Substitutions in a minibinder against a Halococcus deaminase

The target was a zinc-binding CMP/dCMP deaminase protein from Halococcus, or possibly one domain of it. The site combined hydrophobic strand residues and an exposed arginine with many acidic side chains on the surrounding helices and loops.

Target sequence: MSTDDDHEAYMERAFELAREAGERGDGPYGSLLVLDGEIVMEANNHENTDDDIAAHPELALARRGASELTSEECERTVMYTSTEPCPMCSGGMAIAGLGGVVYSVAAARAAEEFDGDAAMIPCGEVFESFDHDAEVVRGVREDDGLDIHREYRSV

The starting design was a helical minibinder of 86 residues that met this site with its first two helices.

Starting binder sequence: SSEVREEIQDELFDMQNQRFRLVKSKDPEDKKIRKKMRKLLRQANRQYDENPDEEELEKEFEEIKAEFQKLYKKAKKRQEEREAKQ

Co-folded model of the target and the binder:
């Protein structure tokens, strides 16, 4: 119940994590896992500082979630993330059995503004290819999330 | 116009939250309803992201919304009936 009413508050935390990554010189991406109304895990991007193409927060949290939570707990766990998960991370989330994702900036919106015509498969389509029934809530404070991208990414 | 897309975005957000707030049930009929709702949301999101023709987008979205709301009403009624029996 409280998780649904708190989307904006959880997203603010994801934005803070994103800004931390951006200030560090990594991509401005932040994510957290919420289980039964509590934040149980947080991560942000470390691609540049770790020199690791897979150091995305969504994948880190999917891996930790699968390792540290039961499958039933994963099914009740919702990821809040500042930007729509890429296909790599979405696959990890489906394999981990995470119950949902709430995101701010759609990958299509970010691509339109920053990546030219580079399109990514939407996370919901990746989940469908795994027959993974996850909740997907898009667009939470999307303009605020896009402002973070504008602050840390050059044109 | 940006007003048409903004209105659709708001309604799509509401629909996503409606499904998000439904209590999951292991009953096969409830699973079937939830799956249909998921497919409708995916269609709506894809149209919103990929369709530049706002008249066509609005028409397609209204059709999707109508079917989604029928399914939501059915799912919600079934949920309330289960809760009344607990």

All structures and outcomes here are model predictions, and experiments might show different effects on binding. Each trial was compared with the baseline, the best design up to that point. Substitutions always refer to the binder.

Trial 1. R34M replaced an arginine on helix 2 that formed salt bridges with the target's Asp133 and Glu135. The calculation was essentially indifferent, and the baseline stayed. The methionine only grazed Glu135, but the binder's Lys24 picked up a salt bridge to that residue, which may have offset the lost charge.

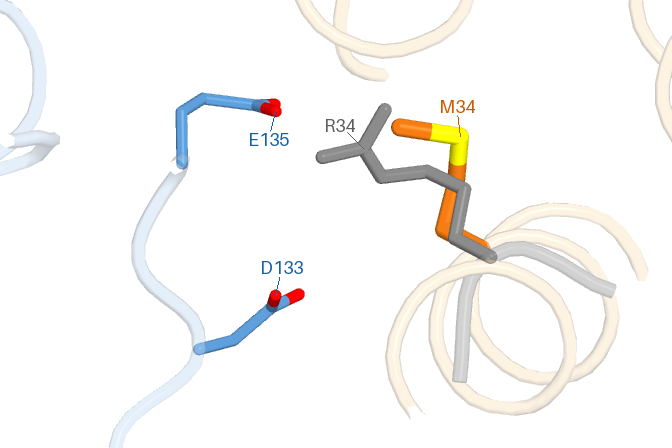
R34M beside target Asp133 and Glu135, with the old side chain in gray, the new one in orange and target residues in blue. These views use one predicted model apiece and draw its polar contacts as dashes; the text follows the consensus of the predictions, so the two can differ.

Trial 2. R19Y changed a helix 1 arginine that paired with the same target residues, Asp133 and Glu135. This substitution was disfavored by the calculation and dropped. No reliable pose emerged. A neutral ring cannot form salt bridges, and the charge was apparently harder to spare here than at binder position 34.

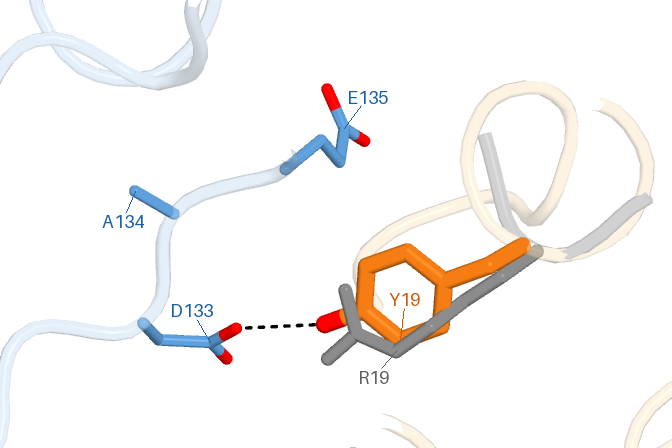
R19Y with target Asp133, Ala134 and Glu135.

Trial 3. R42Y put a tyrosine on helix 2 where arginine had packed against the target's Glu125. The variant came out about level with the baseline and was not kept. The tyrosine preserved the packing and hydrogen-bonded to Glu125. Elsewhere, binder Lys39 gained a salt bridge to target Glu128 and binder Asn45 packed on target Arg138, while binder Arg38 lost its packing on target Asp133. These changes may have roughly balanced.

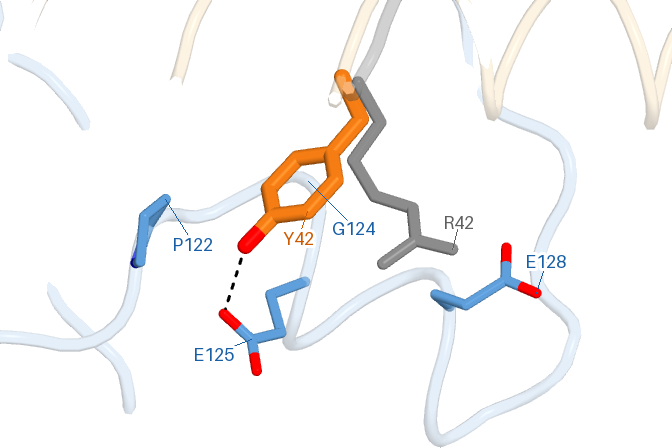
R42Y with target Pro122, Gly124, Glu125 and Glu128.

Trial 4. F13Y added a hydroxyl to a helix 1 ring that lay against the target's Val137 and Val140. The calculation favored it, and it became the baseline. Tyr13 still rested on the valines and also reached the target's Asp4. A side chain with a nonpolar body and a polar tip plausibly suited this boundary between hydrophobic and charged surface.

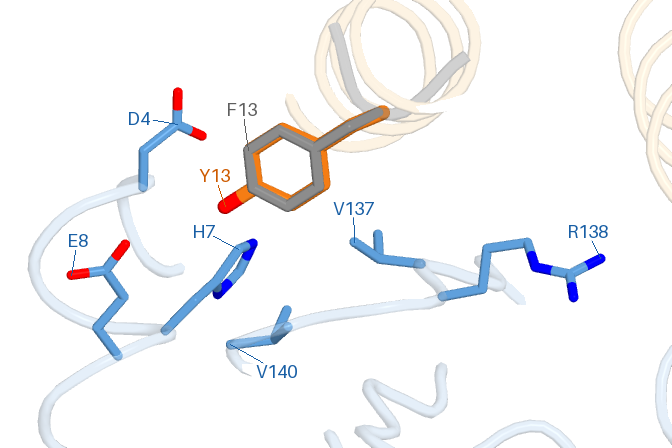
F13Y among target Asp4, His7, Val137 and Val140.

Trial 5. D49K reversed the charge of a helix 2 aspartate that formed a salt bridge with the target's Arg138. It was strongly disfavored and was discarded. The binder could no longer be placed with confidence, probably because an attraction to Arg138 had become a repulsion.

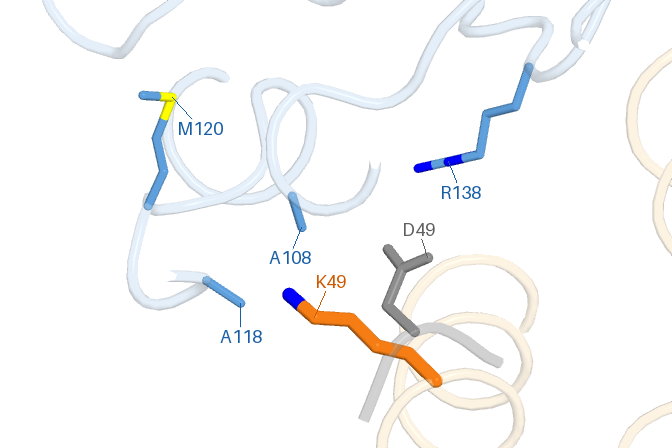
D49K with target Ala108, Ala118, Met120 and Arg138.

Trial 6. Q16L, N45M and D49E were made together. On helix 1, Gln16 had packed on the target's Val137, while on helix 2 Asn45 had hydrogen-bonded to target Arg138 and Asp49 had paired with its charge. The calculation strongly disfavored the set, leaving the baseline unchanged. The pose was too uncertain to interpret. Two polar side chains had become hydrophobic and the acid had lengthened, but their effects could not be separated.

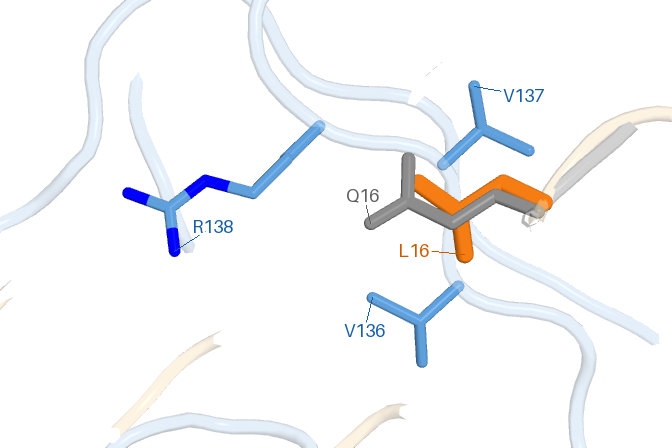
Q16L, overlaid on the baseline's pose, with target Val136, Val137 and Arg138.

Trial 7. Q16R changed only the glutamine that lay against the target's Val137. This variant was heavily disfavored and set aside. It gave no dependable pose. A longer, positive side chain may have fitted poorly against the strand, close to the target's own Arg138.

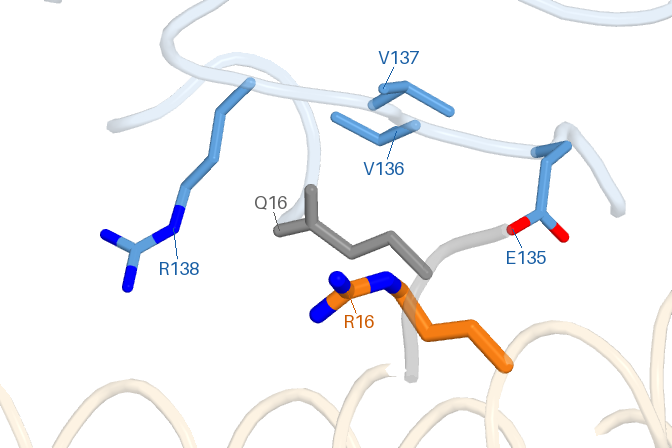
Q16R along the target strand from Glu135 to Arg138.

Trial 8. Y13R replaced the tyrosine that touched the target's Asp4, Val137 and Val140. The substitution was strongly favored by the calculation and was carried forward. Arg13 packed on Val137 and hydrogen-bonded to the backbone of target Gly139. Binder Gln9 and Leu12 now packed on target Arg138, with Gln9 also hydrogen-bonding to it. Binder Phe20 lost a backbone hydrogen bond with target Glu135, and binder Lys35 lost a salt bridge with target Asp131. Arginine's long stem could cover the valine while its tip bound the backbone, which likely seated this end of helix 1 better.

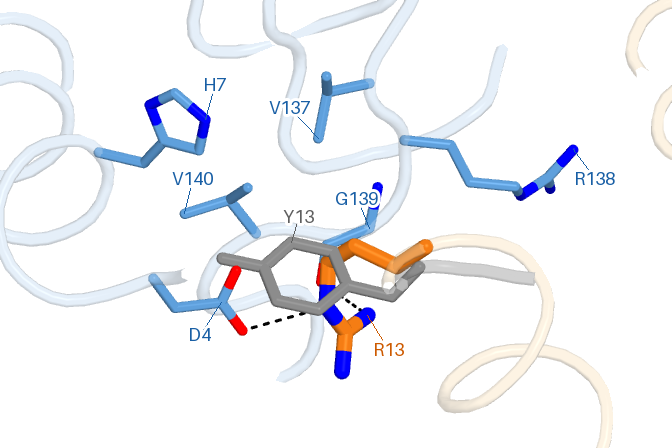
Y13R with target Asp4, Val137, Gly139 and Val140.

Trial 9. R13P removed that arginine, which had engaged the target's Val137 and the backbone of Gly139. Proline was sharply disfavored, so Arg13 remained. Pro13 touched the target's Arg138 instead, binder Gln9 lost its hold on that residue, and binder Asn17 lost a hydrogen bond to target Asp4. Binder Glu50 also came near the like charge of target Glu125. Proline donates no hydrogen bond and tends to distort helices, and either property could have contributed.

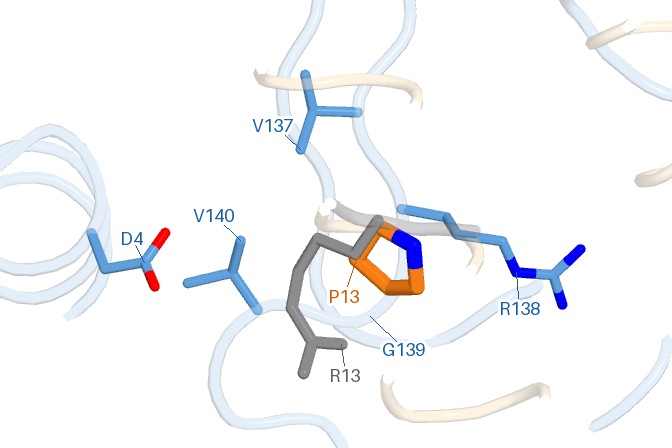
R13P with target Val137, Arg138, Gly139 and Val140.

Trial 10. Q9Y, R42K and N45D altered both interface helices. Gln9 had hydrogen-bonded to the target's Arg138 and Glu142. In this baseline, Arg42 packed on target Gly124 and formed salt bridges with Glu125 and Glu128, and Asn45 hydrogen-bonded to target Tyr103 and Arg138. The combination was strongly disfavored and went no further. Tyr9 packed on Arg138, Gly139 and Glu142 and kept the bond to Glu142, and Asp45 formed a salt bridge with Arg138, but Lys42 merely packed on Glu125. Binder Gln16 also lost a hydrogen bond to the backbone of target Val136. The lost polar contacts may have outweighed the gains, though no single substitution could be blamed.

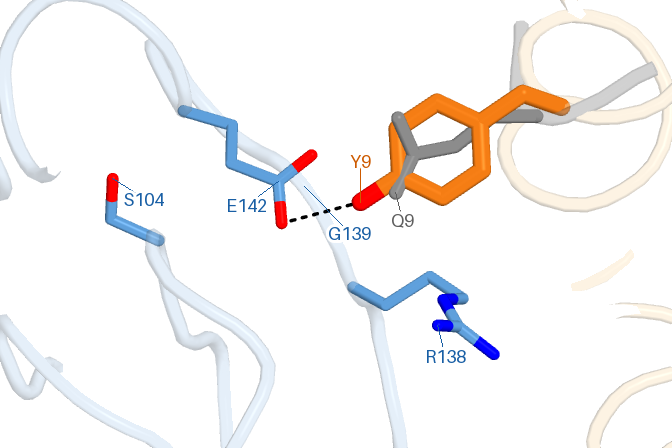
Q9Y with target Ser104, Arg138, Gly139 and Glu142.

Trial 11. N17T and F20L on helix 1 were combined with E50F on helix 2. Asn17 had touched the target's Thr3 and hydrogen-bonded to Asp4 and His7, and Phe20 had packed on target His7, Val78 and Glu135. Glu50 had no lasting contact. The set was neither favored nor disfavored to any clear degree, and the baseline stood. Thr17 kept only the bond to His7 and Leu20 only the packing on Glu135, while Phe50 settled on the target's Pro122. That new hydrophobic contact may have compensated for the smaller side chains on helix 1.

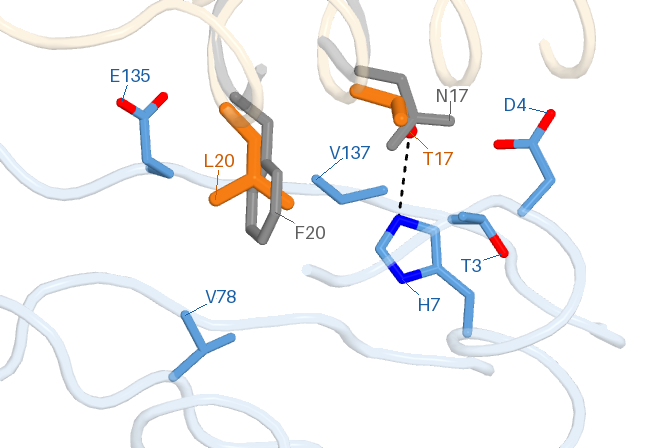
F20L and N17T with target Thr3, Asp4, His7, Val78 and Glu135.

Trial 12. R13K exchanged one positive residue for another at the position that met the target's Val137 and Gly139 backbone. The calculation strongly disfavored lysine, and arginine was retained. No trustworthy pose was found. Since uncharged phenylalanine and tyrosine had both given defined interfaces, charge alone could not explain the preference. Arginine's flat guanidinium group may have combined ring-like packing with hydrogen bonding in a way that lysine could not.

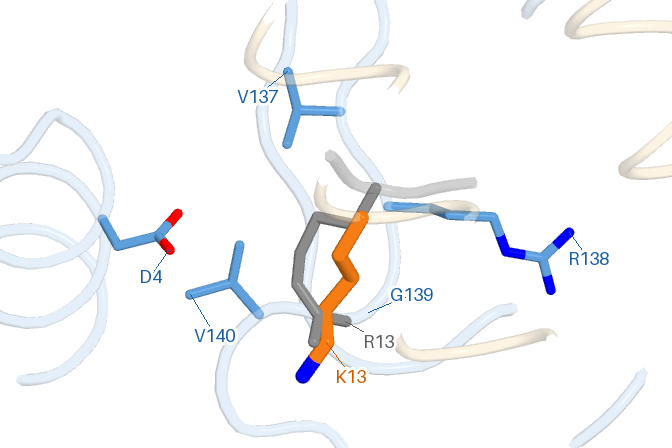
R13K with target Asp4, Val137, Gly139 and Val140.

Trial 13. R38E reversed the charge of a helix 2 arginine that formed salt bridges with the target's Glu128, Asp131 and Asp133. It was disfavored by a wide margin and rejected. Glu38 only brushed target Gly124 and Val136. Although binder Lys35 regained its salt bridge to Asp131, binder Gln9 and Leu12 lost contact with target Arg138. Repulsion from the acidic cluster probably shifted the binder enough to affect the other helix.

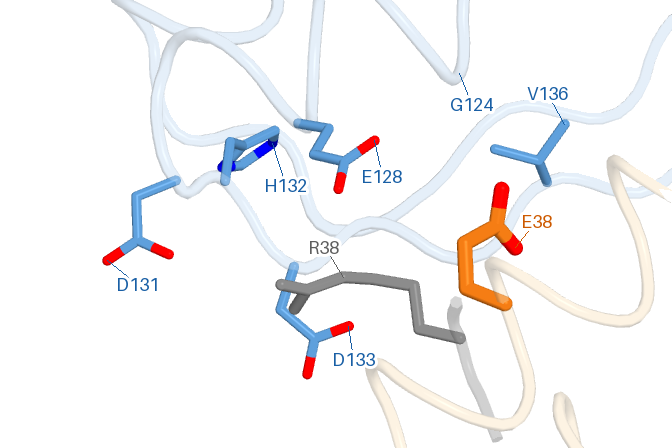
R38E with target Glu128, Asp131, Asp133 and Val136.

Trial 14. N45D, E50F and Q79E were introduced together. Asn45 had hydrogen-bonded to the target's Tyr103 and Arg138, whereas neither Glu50 nor Gln79, on helix 3, touched the target consistently. The calculation favored this set, and all three substitutions entered the baseline. Asp45 formed a salt bridge with Arg138, Phe50 packed on target Pro122, and Glu79 stayed out of contact. Binder Arg42 left target Glu125 and hydrogen-bonded to the backbones of target Gly124 and Ala134. The new charge pair and the ring against proline were plausible sources of the gain, but neither was tested alone. N45D had also been part of a strongly disfavored set and E50F of a neutral one, so the accompanying substitutions mattered.

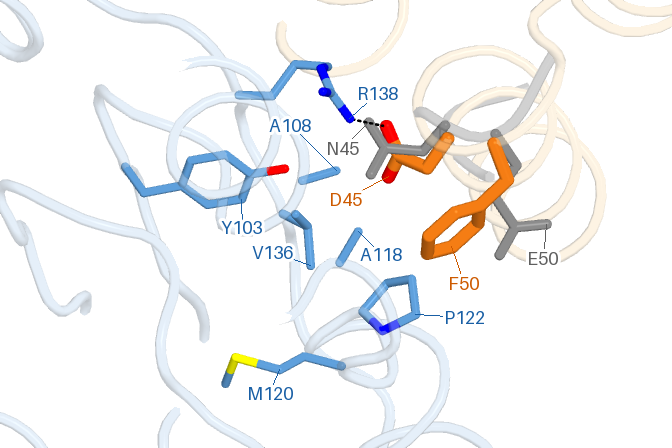
N45D and E50F with target Tyr103, Pro122 and Arg138.

Trial 15. R21L replaced a helix 1 arginine that packed on and hydrogen-bonded to the target's Thr3 and formed a salt bridge with its Asp4. Leucine was strongly disfavored by the calculation and was not adopted. The binder's placement became uncertain. Leucine could supply neither polar interaction, which suggested that these contacts helped anchor the binder to the target's first helix.

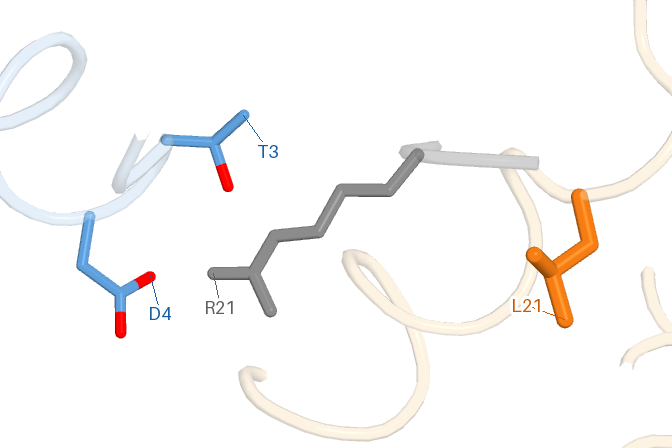
R21L, overlaid on the baseline's pose, with target Thr3 and Asp4.

Trial 16. L12W, Q16M and N17E all fell on helix 1. Leu12 had packed on the target's Arg138. Gln16 had lain along target Val136, Val137 and Arg138, hydrogen-bonding to the backbone of Arg138, and Asn17 had hydrogen-bonded to target Asp4 and His7. The calculation heavily disfavored the trio, and the baseline held. Without a credible pose, the cause remained open. Tryptophan might have crowded Arg138, methionine could not make the backbone bond, and glutamate would have put a negative charge near Asp4.

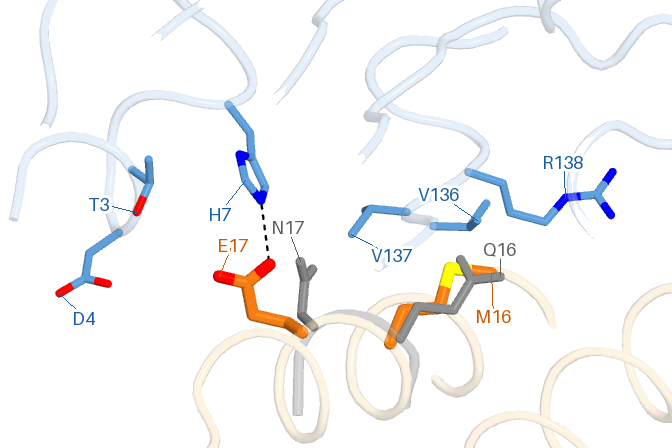
Q16M and N17E with target Asp4, His7, Val136, Val137 and Arg138.

The best design was the one from trial 14, which differed from the start by F13R, N45D, E50F and Q79E. The calculation strongly favored it over the starting design, and its interface was predicted with confidence.

Final binder sequence: SSEVREEIQDELRDMQNQRFRLVKSKDPEDKKIRKKMRKLLRQADRQYDFNPDEEELEKEFEEIKAEFQKLYKKAKKREEEREAKQ

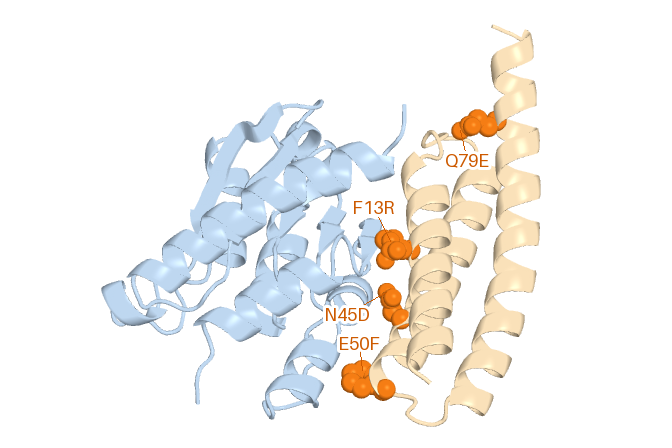
The final complex, with the target in pale blue, the binder in pale orange and the side chains that differ from the start as orange spheres.

For this target, the predictions favored a first helix laid along Val136 to Val140, offering both packing and hydrogen bonds to the target backbone. Binder position 13 did best with arginine, while aromatic rings were workable and lysine and proline were strongly disfavored. Every variant that replaced binder Gln16 fared far worse, although only arginine was tried alone. Binder Phe20 covered the target's His7, Val78 and Val137.

The predictions also favored matching the site's charges. Arginines at binder positions 19, 21 and 38 served the target's Asp133 and Glu135, its Asp4, and its cluster around Glu128, respectively. The target's Arg138 was best met by binder Asp49, with Gln9 and Leu12 packed alongside. Binder Asp45 beside Arg138 and Phe50 on target Pro122 were favored as part of a set. Binder position 34 tolerated methionine, and position 42 tolerated tyrosine in the starting design. The changes to avoid, by these calculations, were charge reversal at binder position 38 or 49, a positive charge at 16, and uncharged replacements such as tyrosine at 19 or leucine at 21.